# Side-chain requirements of a minibinder for a winged helix-turn-helix protein

The target was a winged helix-turn-helix domain-containing protein from Pseudomonadota.

Target sequence: RLIFFFIVLVYIEIDTDSYLARVRTAGTEVPITLTLTEFRLLAHMARSPSRVFTRGELLDACMADVSALERTVDSHICRLRKKLEQAGAPGMPEVMRGVGYRLRGVQ

Starting minibinder: MVFLVFPPEMSEEQKERAEEAFRKIQEFMKKEGIEIRDAILIMPEDGEFYLLNKSPNELILIFLDKKGNLSKRRFRLQ

All structures and binding effects described here are model predictions, not experimental observations.

## The binder's first two strands

The first design, I42A+P44L+K54L, was predicted to be neutral. On the binder's second strand, Ala42 still rested against target Phe6, as isoleucine had. Pro44 had packed on target Phe4, whereas leucine only grazed Leu2, Ile3 and Phe4. Position 54 made no lasting contact with either side chain. The starting sequence remained the incumbent.

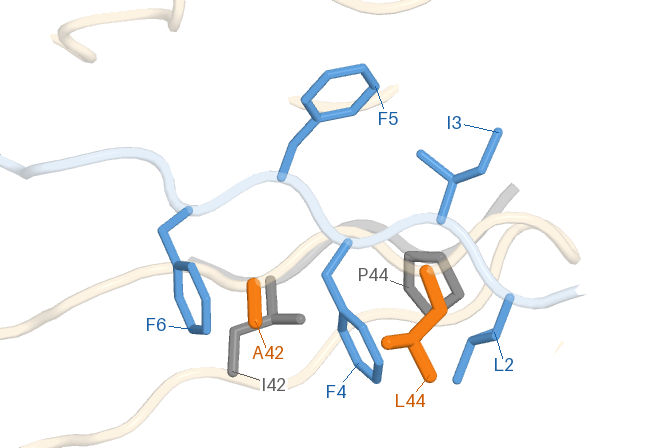
P44L and I42A beside target Leu2 to Phe6, with old side chains gray, new ones orange and target residues blue. Throughout, dashed lines are the polar contacts of just the one model drawn; the description keeps to bonds found in a majority of the models.

L4Y+M10Q+E45D came out far behind in the prediction, with no reliable binding mode. Binder Leu4 had lain against target Ile7 and Leu9, Met10 against Phe5 and Ile7, and Glu45 had formed a main-chain hydrogen bond with Ile3. Polar groups at positions 4 and 10 may have suited this hydrophobic surface poorly.

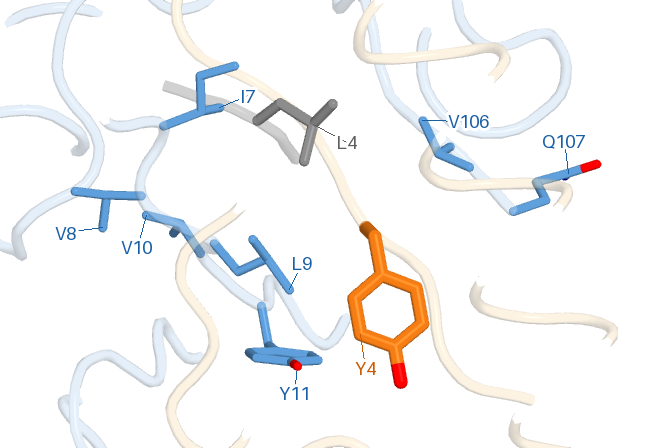
L4Y, superimposed on the incumbent's pose, near target Ile7, Leu9 and Val106.

Predicted affinity decreased sharply with P7M+I40G+L41I, and the complex could not be modelled with confidence. Binder Pro7 had packed on target Phe5 and Phe6, Ile40 on Phe6, and Leu41 on Ile7, with which it also paired through the backbone. Glycine removes a side chain and favors strands poorly, so it may have loosened this pairing.

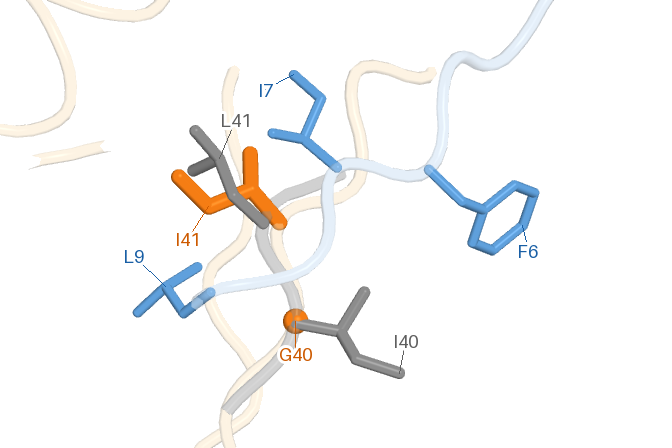
L41I and I40G, overlaid on the incumbent's pose, beside target Phe6, Ile7 and Leu9.

The calculation strongly disfavored F3I+F22Y+I36V, leaving the binder's position uncertain. Binder Phe3 had occupied a site formed by target Ile12, Met92 and Leu103 to Gly105, which isoleucine would probably fill less completely. Phe22 had contacted target Leu9 and Val106, and Ile36 had contacted Tyr11, so several hydrophobic contacts were altered together.

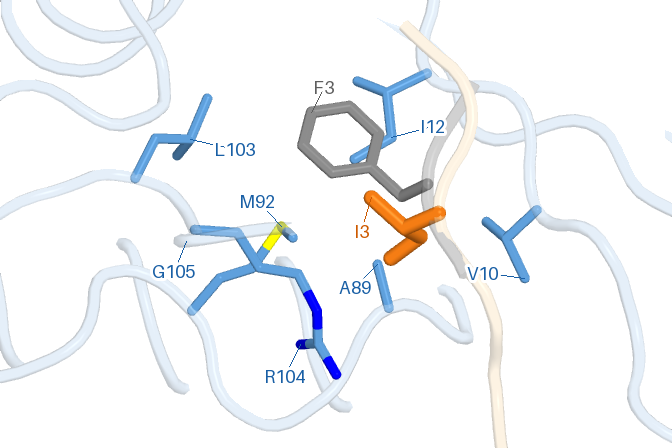
F3I among target Val10, Ile12, Met92 and Leu103 to Gly105.

V2L+V5T+F6Y+E9Q came out behind in the prediction. Binder Leu2 added packing on target Leu9 and Val106, Tyr6 reached Arg104 while retaining Ile7, and Gln9 stayed on Phe5. Thr5 kept valine's contacts and added a hydrogen bond to the backbone of target Val8. Binder Arg23 lost target Val106, but the contacts did not readily explain the decline. Placing threonine's hydroxyl against target Val10 and Pro90 may have carried a cost.

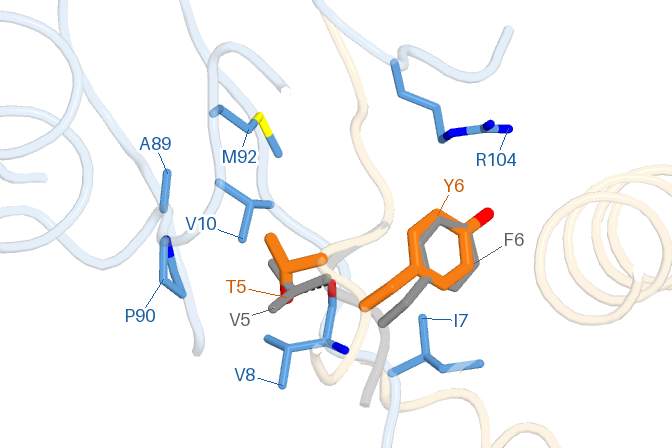
V5T and F6Y near target Ile7, Val8, Val10, Pro90 and Arg104.

## Contacts near the target's termini

With V2K+P44L+Q78N, predicted affinity increased greatly, and this design became the incumbent. Binder Lys2 kept valine's packing on target Tyr11 and backbone bond to Val106, while adding packing on Leu9 and a hydrogen bond to the backbone of Gln107. Lysine suits such an edge because its hydrocarbon stem can pack while its amine reaches a polar partner. Leu44 again only brushed the target, and position 78 made no steady contact.

Elsewhere, binder Ile36 gained target Leu9, Arg37 formed a backbone hydrogen bond to Tyr11, and Asp38 formed a salt bridge with Arg24, although binder Glu19 and Arg23 lost some packing. Because P44L had appeared in a neutral design, Lys2 was the likeliest contributor, but it was not tested alone.

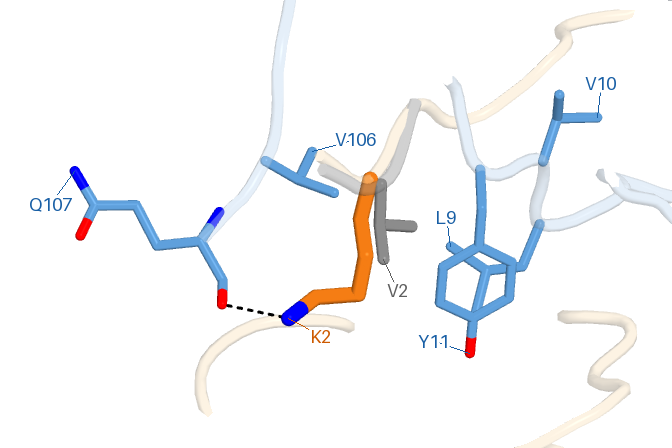
V2K beside target Leu9, Tyr11, Val106 and Gln107.

E9Q+Q26R+I40T+L44I was predicted to be beneficial and was carried forward as the new incumbent. Binder Ile44 packed on target Leu2 and Phe4, where leucine had made only glancing contact. Gln9 and Thr40 preserved the contacts with target Phe5 and Phe6, respectively. Arg26 gave up glutamine's hydrogen bond to the backbone of target Gln107, and binder Lys2 lost its own. Closer packing at position 44, together with the strand preference of β-branched residues, may have outweighed these losses.

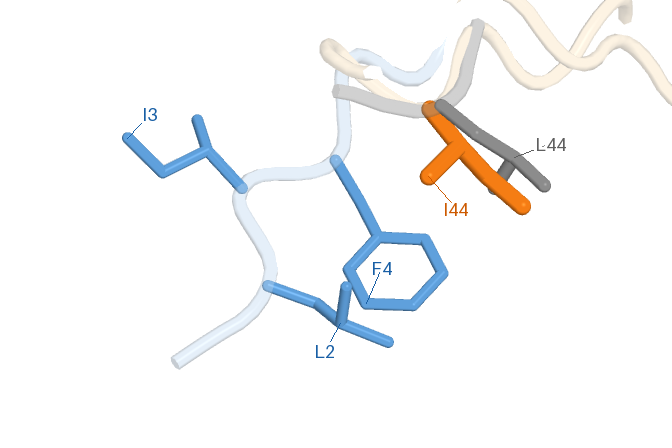
L44I against target Leu2, Ile3 and Phe4.

T40I+I42A+I44L+R73K was strongly disfavored by the calculation. Binder positions 40 and 42 still touched target Phe6, but Ala42 lost the Phe4 contact of isoleucine, and Leu44 moved from Leu2 and Phe4 to Ile3. Position 73 remained out of contact. The backbone pairing also shifted: binder Glu45 exchanged target Ile3 for Leu2, and Met43 bonded to Phe4. Since I42A and Leu44 had been tolerated together in the starting background, their effect probably depended on context.

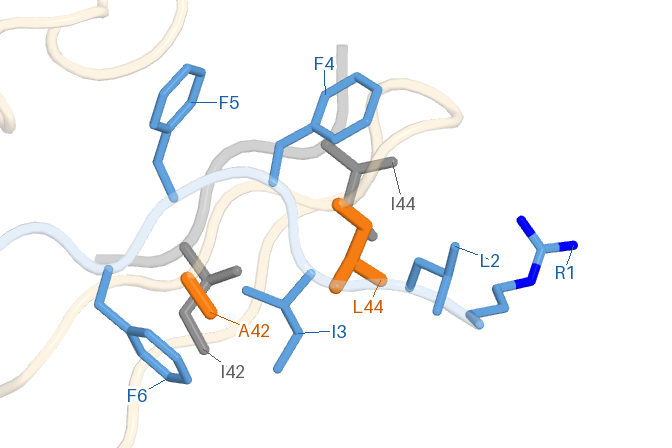
I44L and I42A along target Arg1 to Phe6.

## The paired strands and the first helix

L4F+V5A+D38Q+E45R came out far behind in the prediction and yielded no dependable complex. Binder Leu4 had fitted against target Ile7, Leu9 and Val106, and Val5 against Val10 and Pro90. Asp38 had hydrogen-bonded to the backbone of target Gly27, and Glu45 had paired with Ile3. Enlarging position 4 while shrinking position 5 may have spoiled the first strand's fit.

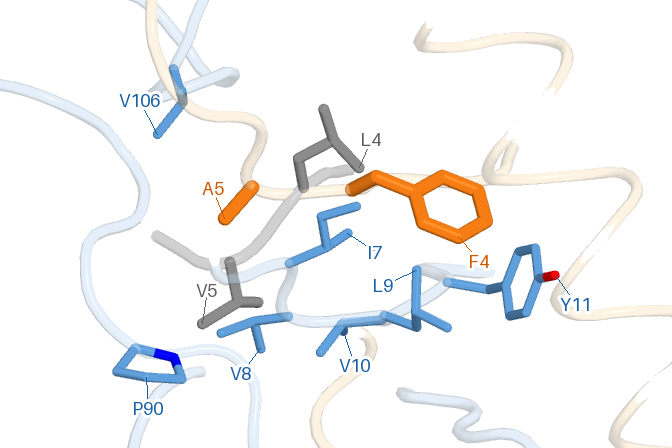
V5A and L4F near target Ile7, Leu9, Val10 and Pro90.

A large decrease in predicted affinity followed F3T+R26Q+A39I, again without a trustworthy pose. Threonine could hardly replace the ring of binder Phe3 against target Ile12, Met92 and Leu103. Ala39 had both paired with and packed on target Leu9, where isoleucine might have been too bulky. R26Q exchanged a marginal contact with target Gln107 for a residue that earlier incumbents had carried.

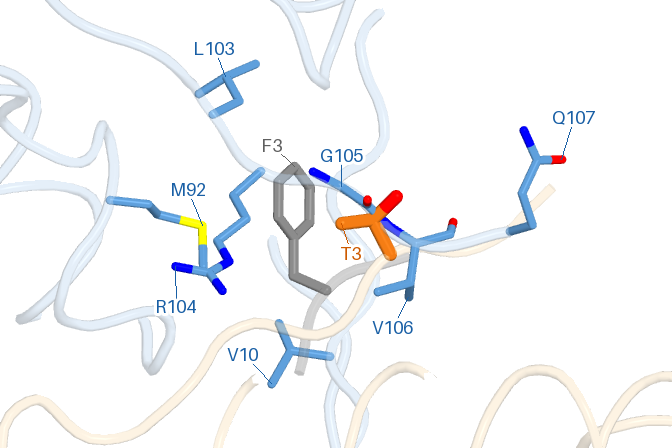
F3T, placed on the incumbent's pose, near target Val10, Met92 and Leu103 to Gly105.

K2E+Q9E+E16Q+F22L was predicted to be severely deleterious, and no convincing binding mode emerged. Binder Lys2 had lain along target Leu9, Tyr11, Val106 and Gln107, where glutamate offered a shorter stem and the opposite charge. Leu22 would probably cover target Leu9 and Val106 less fully than phenylalanine. Glu9, beside target Phe5, had been tolerated before, and Glu16 had scarcely reached target Arg104.

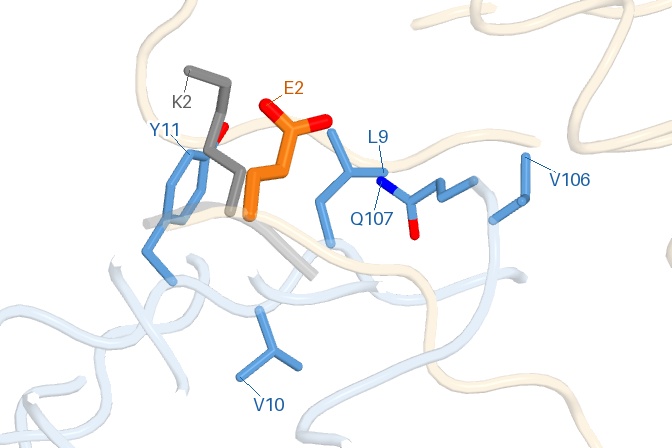
K2E next to target Leu9, Tyr11, Val106 and Gln107.

The calculation placed E12K+L41M+I42M far behind the incumbent. Binder Glu12 had formed a salt bridge with target Arg104 despite lying near the like-charged Glu94, whereas lysine engaged neither. Met41 retained leucine's contacts with target Ile7, but Met42 held only Phe6 and lost Phe4. Binder Phe22, Thr40 and Ile44 also lost packing, so both charge pairing and hydrophobic fit may have suffered.

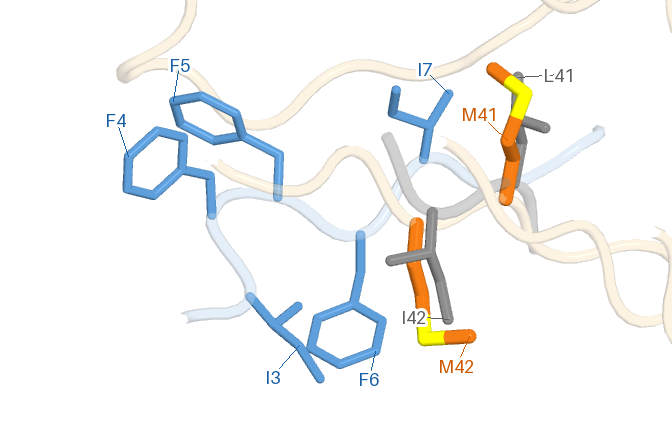
L41M and I42M beside target Phe4, Phe6 and Ile7.

E12V+E16I+E19A+F22Y was heavily disfavored by the calculation, which found no secure placement for the binder. The mutations stripped its first helix of the glutamates facing target Arg104, including the salt-bridging Glu12 and Glu19. Tyr22 also brought a hydroxyl to a ring that had packed on target Leu9 and Val106. Either change could have contributed.

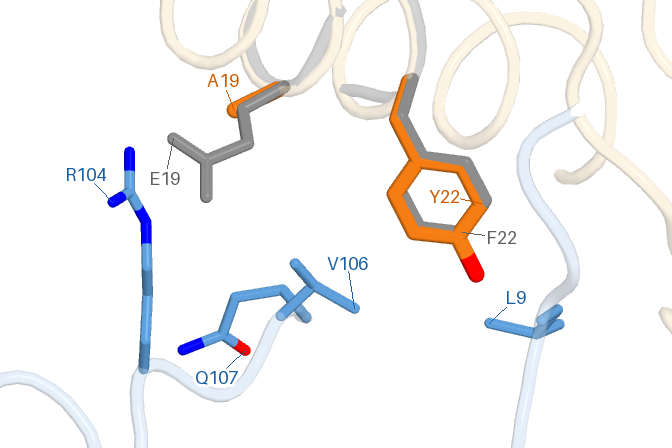
F22Y and E19A, superimposed on the incumbent's pose, near target Leu9, Arg104 and Val106.

Predicted affinity fell steeply with L4F+V5R+T40F. Binder Phe4 kept target Ile7 and Leu9 and gained a backbone hydrogen bond to Arg104, but lost Val106. Arg5 retained valine's contacts, packed on target Val8 and bonded to the backbone of Gly88, while Phe40 left Phe6 for Val8 and Ala26. Binder Phe3 shifted from target Leu103 and Gly105 toward Val10 and Ala89, and Phe22 lost Leu9. The larger side chains apparently made new contacts by displacing established ones.

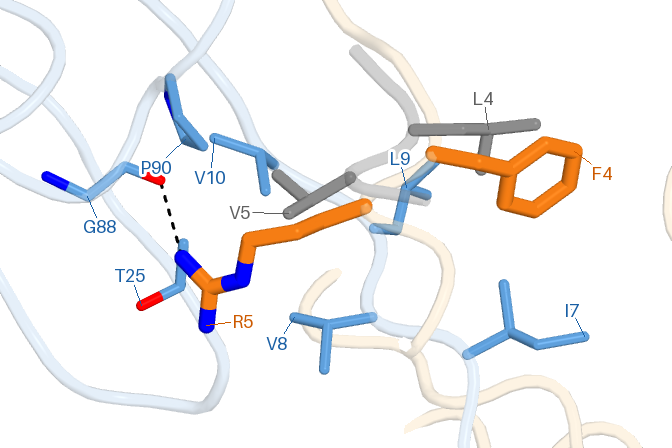
V5R and L4F near target Ile7 to Val10, Gly88 and Pro90.

## The loop and helix around the target's first strand

Q9K+M10L+I44H was predicted to be strongly deleterious. Binder Lys9 and Leu10 both lost target Phe5, as did the unchanged Gln14, although Leu10 retained Ile7. His44 kept target Phe4 but lost Leu2. A new salt bridge between binder Lys15 and target Glu94 apparently did not compensate for uncovering these hydrophobic residues.

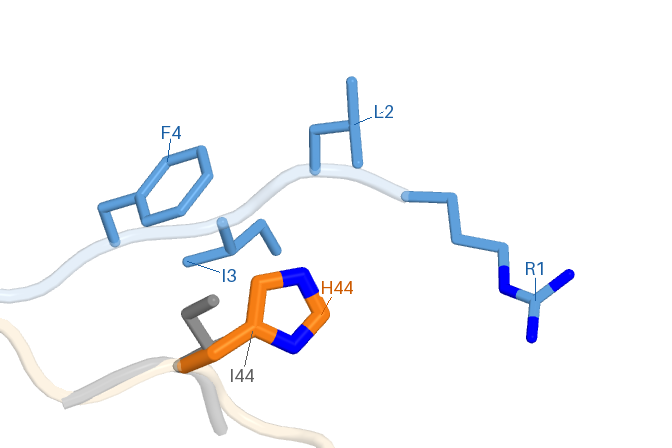
I44H beside target Leu2 and Phe4, with the earlier binder overlaid on the new pose.

M10Q+K15V+F22Y+T40A came out far behind in the prediction, with the binding mode unresolved. Glutamine replaced the nonpolar binder Met10 against target Phe5 and Ile7, and alanine offered Phe6 less surface than Thr40. Lys15 had only skimmed target Arg104. F22Y, at the contact with target Leu9 and Val106, once more accompanied a large decline, but was never isolated.

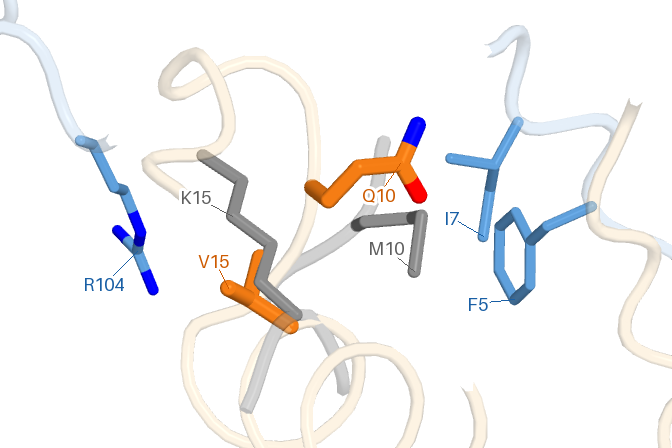
M10Q and K15V, laid over the incumbent's pose, near target Phe5, Ile7 and Arg104.

F3Y+P7D+Q14L+E45F sharply decreased predicted affinity and gave no credible pose. Tyrosine added a hydroxyl that the largely nonpolar site of binder Phe3 may not have accommodated. Aspartate put a charge where Pro7 had packed on target Phe5 and Phe6. Binder Gln14 and Glu45 had contacted target Phe5 and Ile3, respectively, and the effects of the mutations could not be separated.

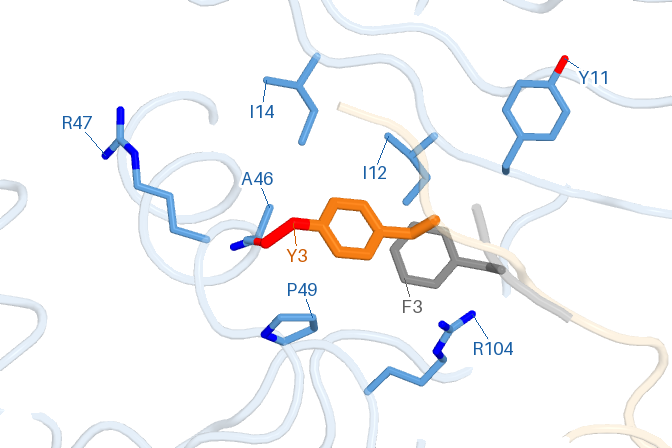
F3Y shown with target Tyr11, Ile12, Ile14, Ala46 and Arg104.

## Requirements of the interface

The best design carried V2K+E9Q+Q26R+I40T+P44I+Q78N. It came out far ahead of the starting sequence in the prediction, and its interface was modelled with confidence.

Final minibinder: MKFLVFPPQMSEEQKERAEEAFRKIREFMKKEGIEIRDATLIMIEDGEFYLLNKSPNELILIFLDKKGNLSKRRFRLN

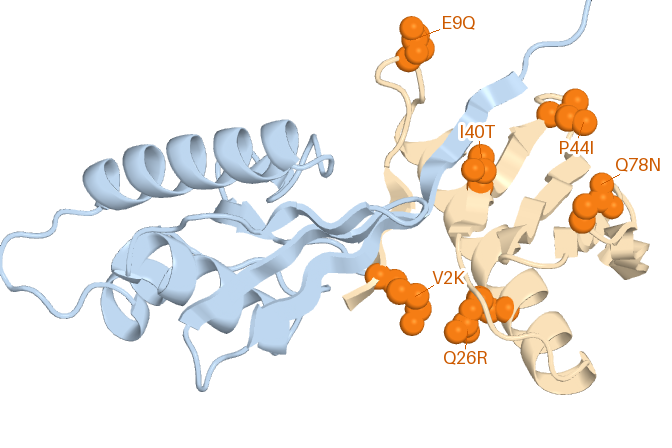
The final complex, with the target pale blue, the binder pale orange and side chains that differ from the start as orange spheres.

The predictions favored a binder that paired its backbone with the target's N-terminal segment on both sides, through binder residues 1 to 5 and 39 to 45. Because mutations always came in groups, individual preferences remained inferences. On the binder's first strand, the calculation favored lysine at position 2, phenylalanine at 3 against target Ile12, Met92 and Leu103, and compact aliphatic residues at 4 and 5. On the second, it favored Ala39, Leu41 and the β-branched Thr40, Ile42 and Ile44, the last two covering target Phe4.

Around this core, the favored binder used Pro7, Gln9 and Met10 to cover target Phe5, Phe22 to cover Leu9 and Val106, and Glu12 and Glu19 to pair with Arg104. The predictions argued against replacing binder Phe3 or Phe22, enlarging Leu4, putting polar or charged groups at positions 5, 7 and 10, or removing the acids that faced target Arg104. Additional contacts did not guarantee higher predicted affinity, particularly when the existing packing shifted.